# Mutations in a minibinder against an Enterococcus Spx/MgsR family protein

The starting binder covered a patch of exposed strand and loop residues, partly hydrophobic and bordered by charged side chains, on an Spx/MgsR family RNA polymerase-binding regulatory protein from Enterococcus. This 65-residue minibinder met the patch with its first two helices.

Target sequence: MIIVYTESANASCRQVIHWFQDEEIPYFERKVNEKKPLTKKELGKLMSLTMNGFDDLLRIRSKFYNNMDIKFEDMSYEEAISLLINNTELLKKPIIVDLETNKIEVGFNEEKIRIFLPRSYKDIEKNYYKKKSLYLDL

Starting binder sequence: SEEEEYERAILRAMVILARLAQTSKDPKEKEEAEEGLEVLHEELFDGTGSPEAPPIIRRAIALAQ

Computed backbone of the complex, before any changes:
């Protein structure tokens, strides 16, 4: 199951959603806002999928982040989780996860998003063009 | 474990509903599928199992098993 974590007024979120619609890939759009903030269990799952933990999820250039003297390296895990749940602007969106394959991508990238394409043929040792052709013919 | 099997069944049911929401030409069916996705997502991450799930969710879970 693919989950796309989105926010309103974000062009990259709309680009990702349109890409999944155009590719006819099943997804759930999880809108993150003040009414439906991320749960601890959701954020814990996202953290478990990242290579570099919170650093992979953070919107370092946000106005909110730049106006705060925040040092995540000095926080406990629980303190960081609580801060992020209460301040969703600190998280970069979109966040794309596949809960079946345990893959995560943050932001929109036209090449990296292709990791979410379904696999109709798994012979990875065959030539690259044959794999692409079979995949696109779905 | 039974908990892991239940979570996998929810995930499969979510895929079924997500396909239905994308492909259905019936606006009522699309809306029900989208509502079902919200309920299943809450079940997966909030642990609030509801026996009163809408019929579309019950059918999707049954098909996913």
């Amino acid at each position: 199951m693919i989950i796309v974590y989105t926010e309103s007024a974000n062009a990259s979120c709309r680009q990702v959603i349109h890409w999944f619609q155009d590719e006819e890939i099943p997804y759930f759009e999880r809108k993150v806002n003040e009414k439906k903030p991320l749960t601890k269990k959701e954020l814990g799952k996202l953290m478990s999928l990242t290579m570099n933990g919170f650093d992979d999820l953070l919107r370092i250039r946000s106005k909110f982040y730049n106006n705060m003297d925040i040092k995540f390296e000095d926080m406990s895990y629980e303190e960081a989780i609580s801060l992020l749940i209460n301040n969703t602007e600190l998280l970069k969106k979109p966040i794309i996860v596949d809960l079946e394959t345990n893959k995560i991508e943050v932001g929109f990238n036209e090449e990296k998003i292709r990791i979410f394409l379904p696999r109709s043929y798994k012979d990875i040792e065959k030539n690259y063009y044959k794999k692409k052709s079979l995949y696109l013919d779905l | 474990s039974e908990e892991e099997e239940y979570e996998r069944a929810i995930l499969r049911a979510m895929v079924i509903l997500a396909r239905l929401a994308q492909t259905s030409k019936d606006p009522k069916e699309k809306e029900e599928a989208e509502e079902g996705l919200e309920v299943l997502h809450e079940e997966l991450f909030d642990g609030t199992g509801s026996p009163e799930a809408p019929p579309i969710i019950r059918r999707a879970i049954a098909l996913a098993q």

Binder helix 1 lay across target Met1 and Pro26, and helix 2 across target Phe28, Lys41 and Glu42. All structures and binding effects were computed rather than measured, and may be mistaken. Each round mutated the baseline, meaning the best binder so far.

Round 1. Following p.Leu11Met and p.Glu38Asp, predicted binding was essentially unchanged, and neither was kept. In helix 1, methionine preserved leucine's contacts with target Met1 and Leu99. In helix 2, the shorter aspartate lost the salt bridge to target Lys36. The binder repositioned, and new helix 3 contacts with target Leu134 and Leu138 may have compensated.

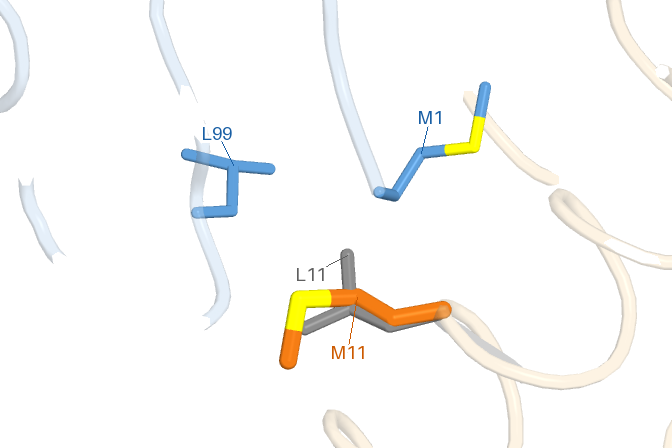
p.Leu11Met beside target Met1 and Leu99, with the old binder overlaid on the new pose (old side chain gray, new orange, target residues blue). Only one of the repeated predictions is pictured each time, with dashes for its possible hydrogen bonds; the text goes by what most predictions agree on, which may be fewer bonds.

Round 2. Judged against the baseline, p.Leu37Phe with p.His41Tyr greatly diminished predicted binding. Both helix 2 rings found additional partners: binder Phe37 reached target Met1, and binder Tyr41 hydrogen-bonded to target Tyr5. However, the binder moved and its Gln22 lost a hydrogen bond to the target Ile25 backbone, suggesting that the added bulk displaced helix 1.

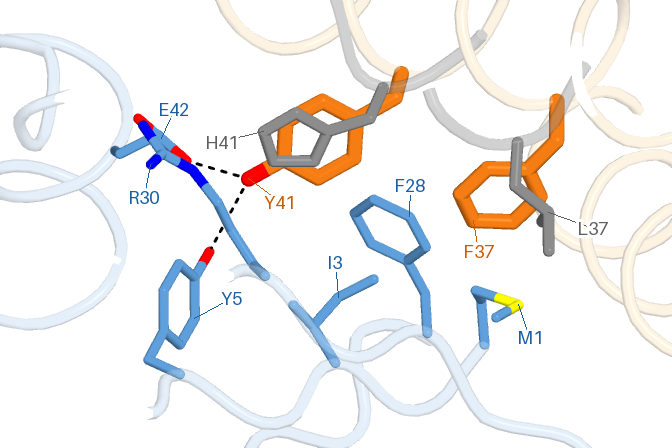
p.Leu37Phe and p.His41Tyr with target Met1, Tyr5, Phe28 and Glu42.

Round 3. In the model, p.Arg19Glu and p.Phe45Arg appeared to leave the binder far worse at binding. Binder Glu19, in helix 1, formed a salt bridge with target Lys131. In helix 2, arginine gave up phenylalanine's hydrophobic contacts with target Ile3 and Leu99 and brought positive charge near target Arg30, probably the larger effect.

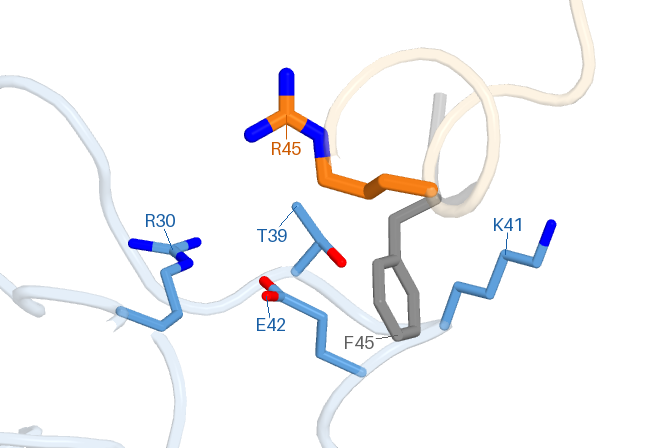
p.Phe45Arg near target Arg30, Thr39, Lys41 and Glu42, with the old binder overlaid on the new pose.

Round 4. For the p.Ala18Leu and p.Leu44Asp variant, computed binding was much weaker than the baseline's. Binder Ala18 had rested against target Pro26, while binder Leu44 had made a backbone hydrogen bond to target Lys41. The variant could not be placed reliably, so crowding by the larger leucine remained a conjecture.

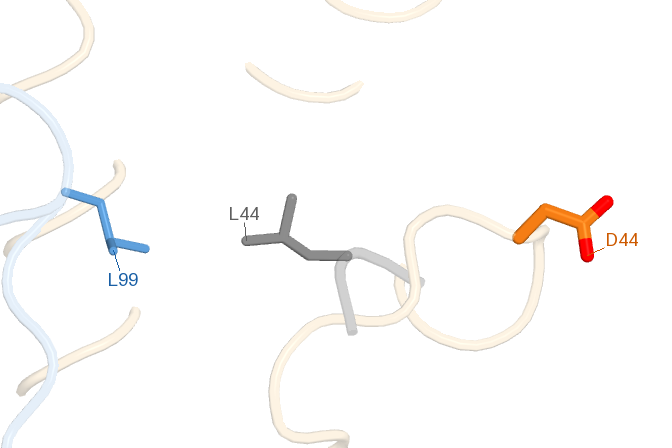
p.Leu44Asp near target Leu99, with the variant overlaid on the earlier pose.

Round 5. The p.His41Val and p.Phe45Asn variant was expected to bind far less tightly than the baseline. Valine retained target Phe28 but lost target Arg30 and the hydrogen bond to target Glu42. Asparagine bonded to that glutamate but abandoned target Ile3, Lys41 and Leu99. Removing both rings probably left too little hydrophobic cover.

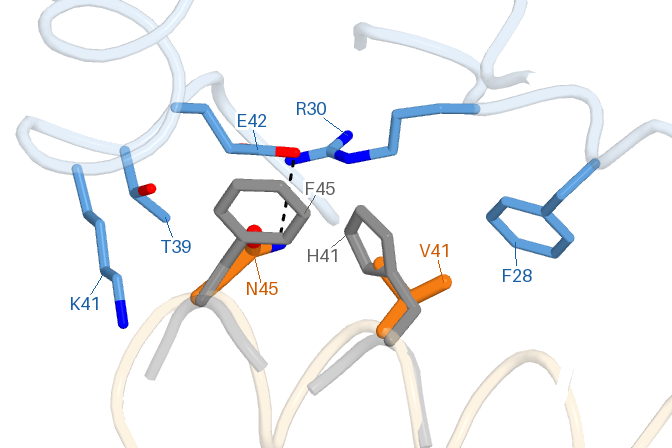
p.His41Val and p.Phe45Asn near target Phe28, Arg30 and Glu42, with the old binder overlaid on the new pose.

Round 6. Following p.Arg19Gly and p.His41Phe, the complex showed improved predicted binding, and both entered the baseline. Phenylalanine gave up histidine's hydrogen bond but lay against target Ile3, Phe28, Arg30 and Glu42, plausibly a better match for this partly nonpolar site. Glycine only grazed target Pro26. As the binder resettled, its Gln22 gained a hydrogen bond to the target Tyr27 backbone. Neither mutation was tested alone.

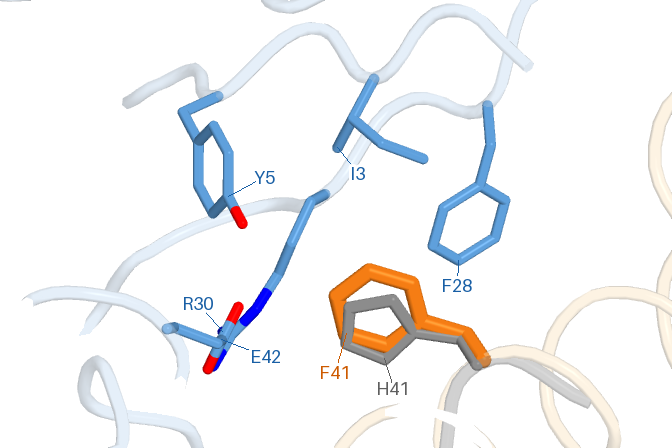
p.His41Phe among target Ile3, Phe28, Arg30 and Glu42, with the old binder overlaid on the new pose.

Round 7. Relative to the baseline, p.Glu42Asp with p.Ile61Phe conferred better modelled binding, and both were carried forward. Binder Glu42, in helix 2, had lacked a stable partner, whereas aspartate formed a salt bridge with target Lys36, perhaps because its shorter chain placed the charge better. Binder Thr23 also gained contact with target Lys131. Position 61, in helix 3, engaged the target in neither form, leaving its contribution unclear.

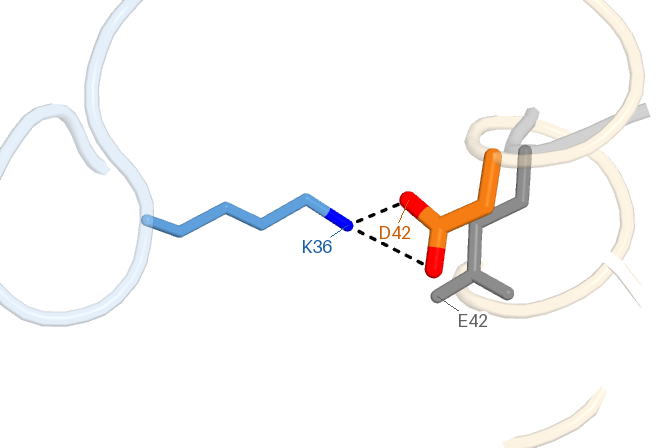
p.Glu42Asp beside target Lys36.

Round 8. In the model, p.Met14Phe and p.Phe45Leu left the binder much poorer at binding, with no dependable placement. Binder Met14, in helix 1, had contacted target Met1 and Phe28, where a rigid ring may fit less readily than a flexible chain. Losing the binder Phe45 ring beside target Leu99 could also have contributed.

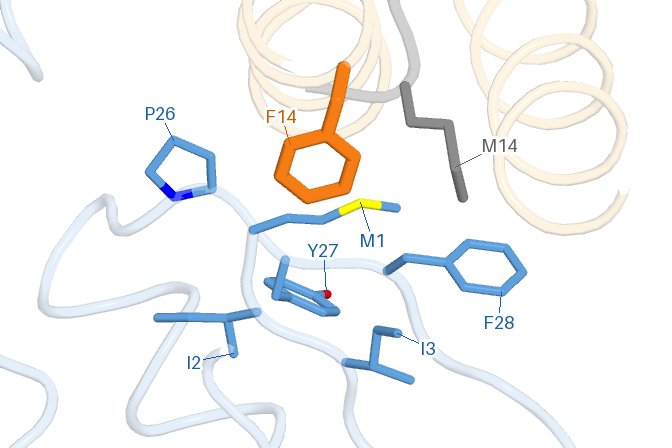
p.Met14Phe with target Met1, Ile3, Pro26 and Phe28.

Round 9. For p.Glu29Leu with p.Phe45Tyr, predicted binding was on par with the baseline, which was retained. Leucine, in helix 2, reached target Asp137. Tyrosine stayed against target Lys41 and Glu42 but left target Leu99. The binder reoriented, gaining a salt bridge from its Arg12 to target Glu125 while losing other helix 1 contacts, apparently an even exchange.

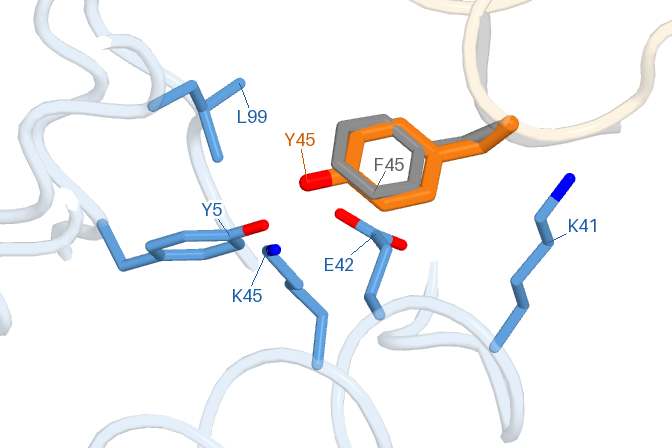
p.Phe45Tyr with target Lys41, Glu42 and Leu99.

Round 10. The p.Glu29Asp and p.Arg59Gln variant was predicted to bind less tightly than the baseline. Binder residue 29 still brushed target Tyr135, and residue 59, in helix 3, still met target Leu138, so local contacts did not explain the decline. Elsewhere, binder Ile16 and Thr23 parted from target Lys130 and Lys131.

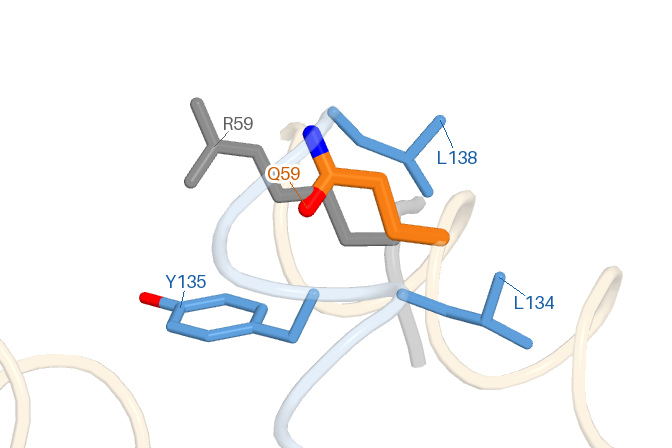
p.Arg59Gln with target Leu134, Tyr135 and Leu138.

Round 11. Following p.Glu29Asp and p.Leu44Arg, computed binding was impaired. Arginine kept the backbone hydrogen bond to target Lys41 but placed a probably repulsive positive charge beside it. Binder Gln22 lost its bond to target Tyr27. Binder Asp29 had no lasting target contact, but it also featured in round 10 and could not be excluded as a cause.

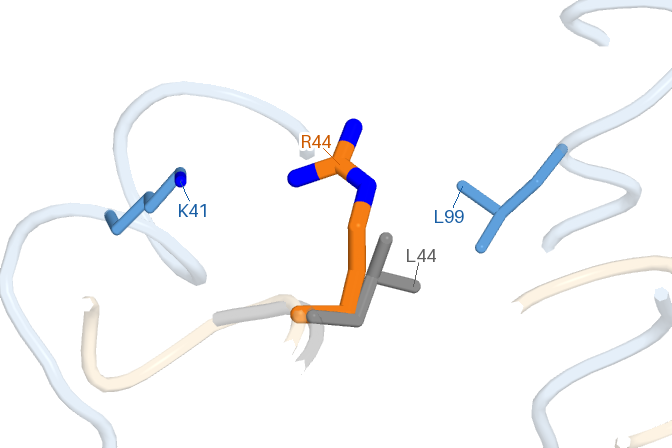
p.Leu44Arg beside target Lys41 and Leu99.

Round 12. Judged against the baseline, p.Leu20Val with p.Phe45Ile made little difference to predicted binding and was not adopted. Valine withdrew helix 1 position 20 from target Leu134 and Tyr135. Isoleucine lost target Leu99 but touched target Glu42 and made a backbone hydrogen bond to target Lys41. A ring therefore seemed dispensable at binder position 45.

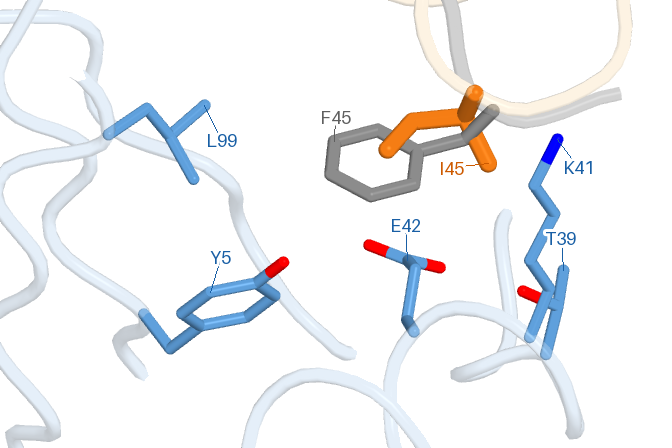
p.Phe45Ile with target Lys41, Glu42 and Leu99.

Round 13. In the model, p.Glu38Tyr and p.Leu63Trp appeared to weaken binding. Tyrosine remained against target Phe28 but forfeited the salt bridge to target Lys36. In helix 3, tryptophan extended beyond target Leu134 to target Lys131 and Lys132, while binder Ile16 and Thr23 lost their contacts nearby. The large ring may have displaced them as the binder moved.

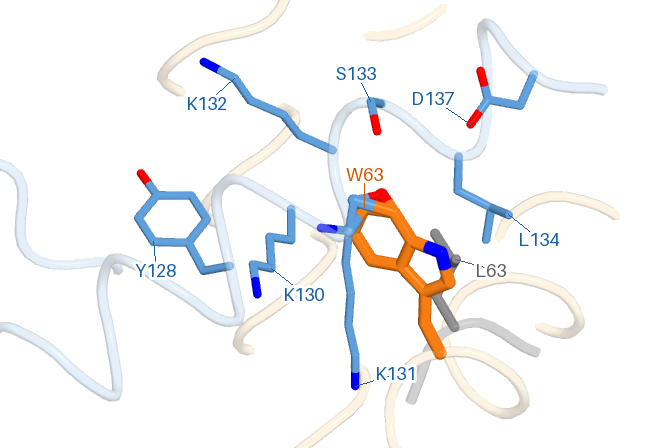
p.Leu63Trp with target Lys130, Lys131, Lys132 and Leu134.

Round 14. For the p.Ile16Leu and p.Leu37Gly variant, modelled binding was weaker than the baseline's. Binder Leu16 preserved the helix 1 contact with target Lys130, whereas binder Gly37 scarcely reached target Phe28. Glycine was the likelier cause, since it removed hydrophobic surface and tends to destabilize helices.

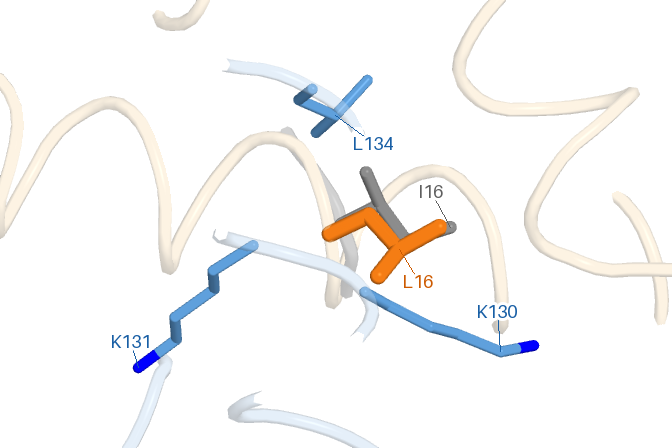
p.Ile16Leu with target Lys130, Lys131 and Leu134.

Round 15. The p.Leu20Ile and p.Phe41Glu variant was expected to bind much less tightly, and its bound arrangement was uncertain. Binder Leu20 had contacted target Leu134 and Tyr135, but round 12 had tolerated their loss. Suspicion therefore fell on glutamate, which would put a charge where a ring had covered target Ile3 and Phe28, close to the like-charged target Glu42.

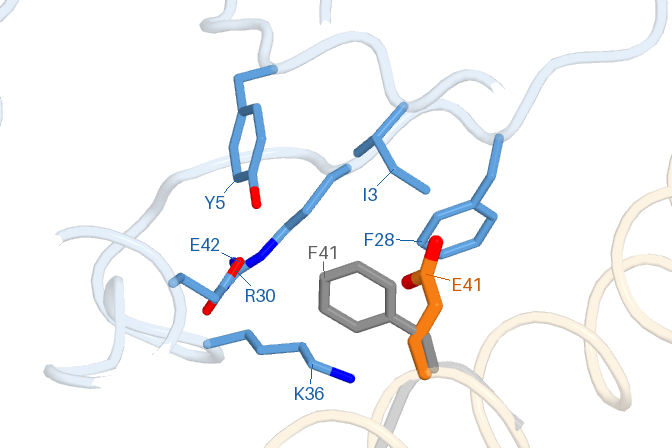
p.Phe41Glu near target Ile3, Phe28, Arg30 and Glu42, with the variant overlaid on the earlier pose.

Round 16. Following p.Glu7Asn and p.Phe41Tyr, predicted binding was about the same, and the baseline stood. Asparagine lost the helix 1 salt bridge to target Lys41. Tyrosine kept phenylalanine's contacts and added hydrogen bonds to target Tyr5 and Glu42, possibly offsetting that loss. Its tolerance here pointed to p.Leu37Phe as the problem in round 2, although the backgrounds differed.

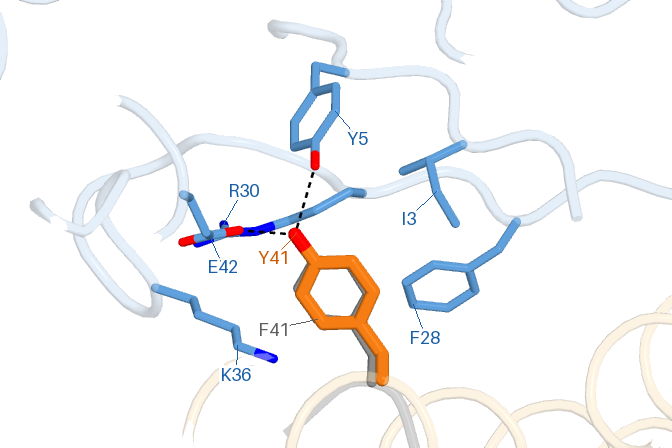
p.Phe41Tyr with target Ile3, Tyr5, Phe28 and Glu42.

Round 17. Compared with the baseline, p.Met14Tyr with p.Val15Phe sharply reduced computed binding, and no trustworthy complex emerged. Both original helix 1 residues had touched target Met1, with methionine also meeting target Phe28 and valine target Pro26. Adjacent aromatic rings probably exceeded the available space, consistent with round 8.

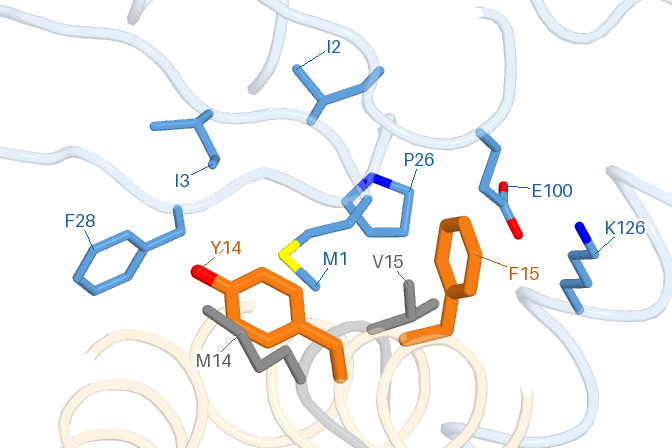
p.Met14Tyr and p.Val15Phe with target Met1, Pro26 and Phe28.

Round 18. In the model, p.Ala18Val and p.Ser24Tyr left the binder far worse at binding. Valine added target Tyr27 to alanine's contacts with target Met1 and Pro26, but binder Val15 lost target Pro26 and binder Gln22 lost its bond to target Ile25. Binder loop residue 24 had no persistent contact before or after. Together with round 4, this suggested that position 18 had little room beyond a methyl group.

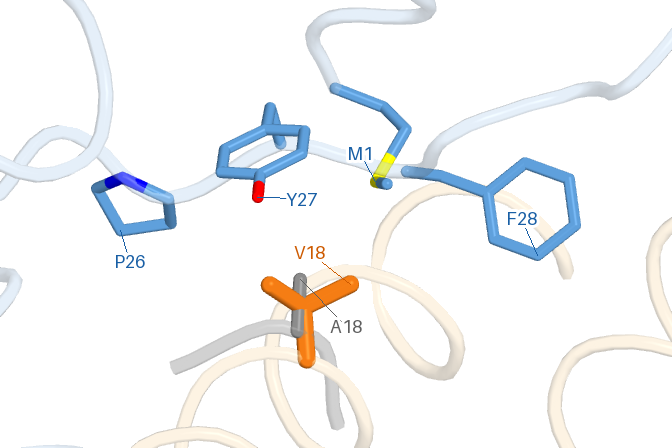
p.Ala18Val with target Met1, Pro26, Tyr27 and Phe28.

The best design overall came from round 7. It carried p.Arg19Gly, p.His41Phe, p.Glu42Asp and p.Ile61Phe, had a confidently modelled interface, and was predicted to bind far better than the starting binder.

Final binder sequence: SEEEEYERAILRAMVILAGLAQTSKDPKEKEEAEEGLEVLFDELFDGTGSPEAPPIIRRAFALAQ

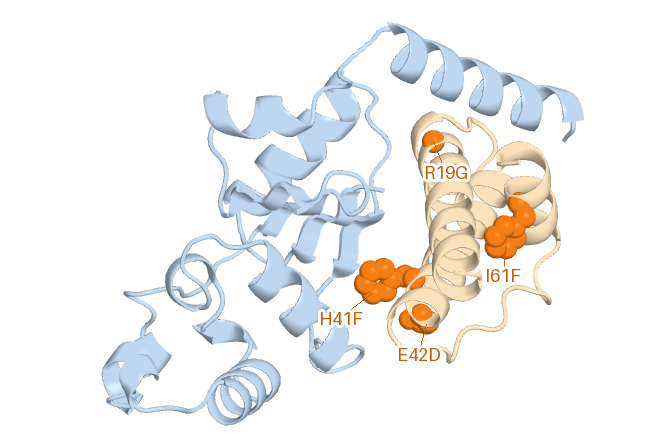
The final complex, with the target pale blue, the binder pale orange and side chains differing from the start as orange spheres.

The predictions favored a hydrophobic helix 2 face over target Ile3 and Phe28, with phenylalanine or tyrosine at binder position 41 and leucine at 37. Position 45 accepted phenylalanine, tyrosine or isoleucine. Alongside these, acidic binder residues 38 and 42 paired with target Lys36. On helix 1, the preference was for flexible or compact side chains, binder Met14, Val15 and Ala18, around target Met1 and Pro26, with binder Gln22 hydrogen-bonding to the target backbone.

Because mutations came in pairs, individual preferences remained inferences. On that basis, the predictions favored avoiding aromatic residues at binder positions 14, 15 and 37, anything larger than alanine at 18, glycine at 37, small or acidic residues at 41, charge at 44, and arginine or asparagine at 45.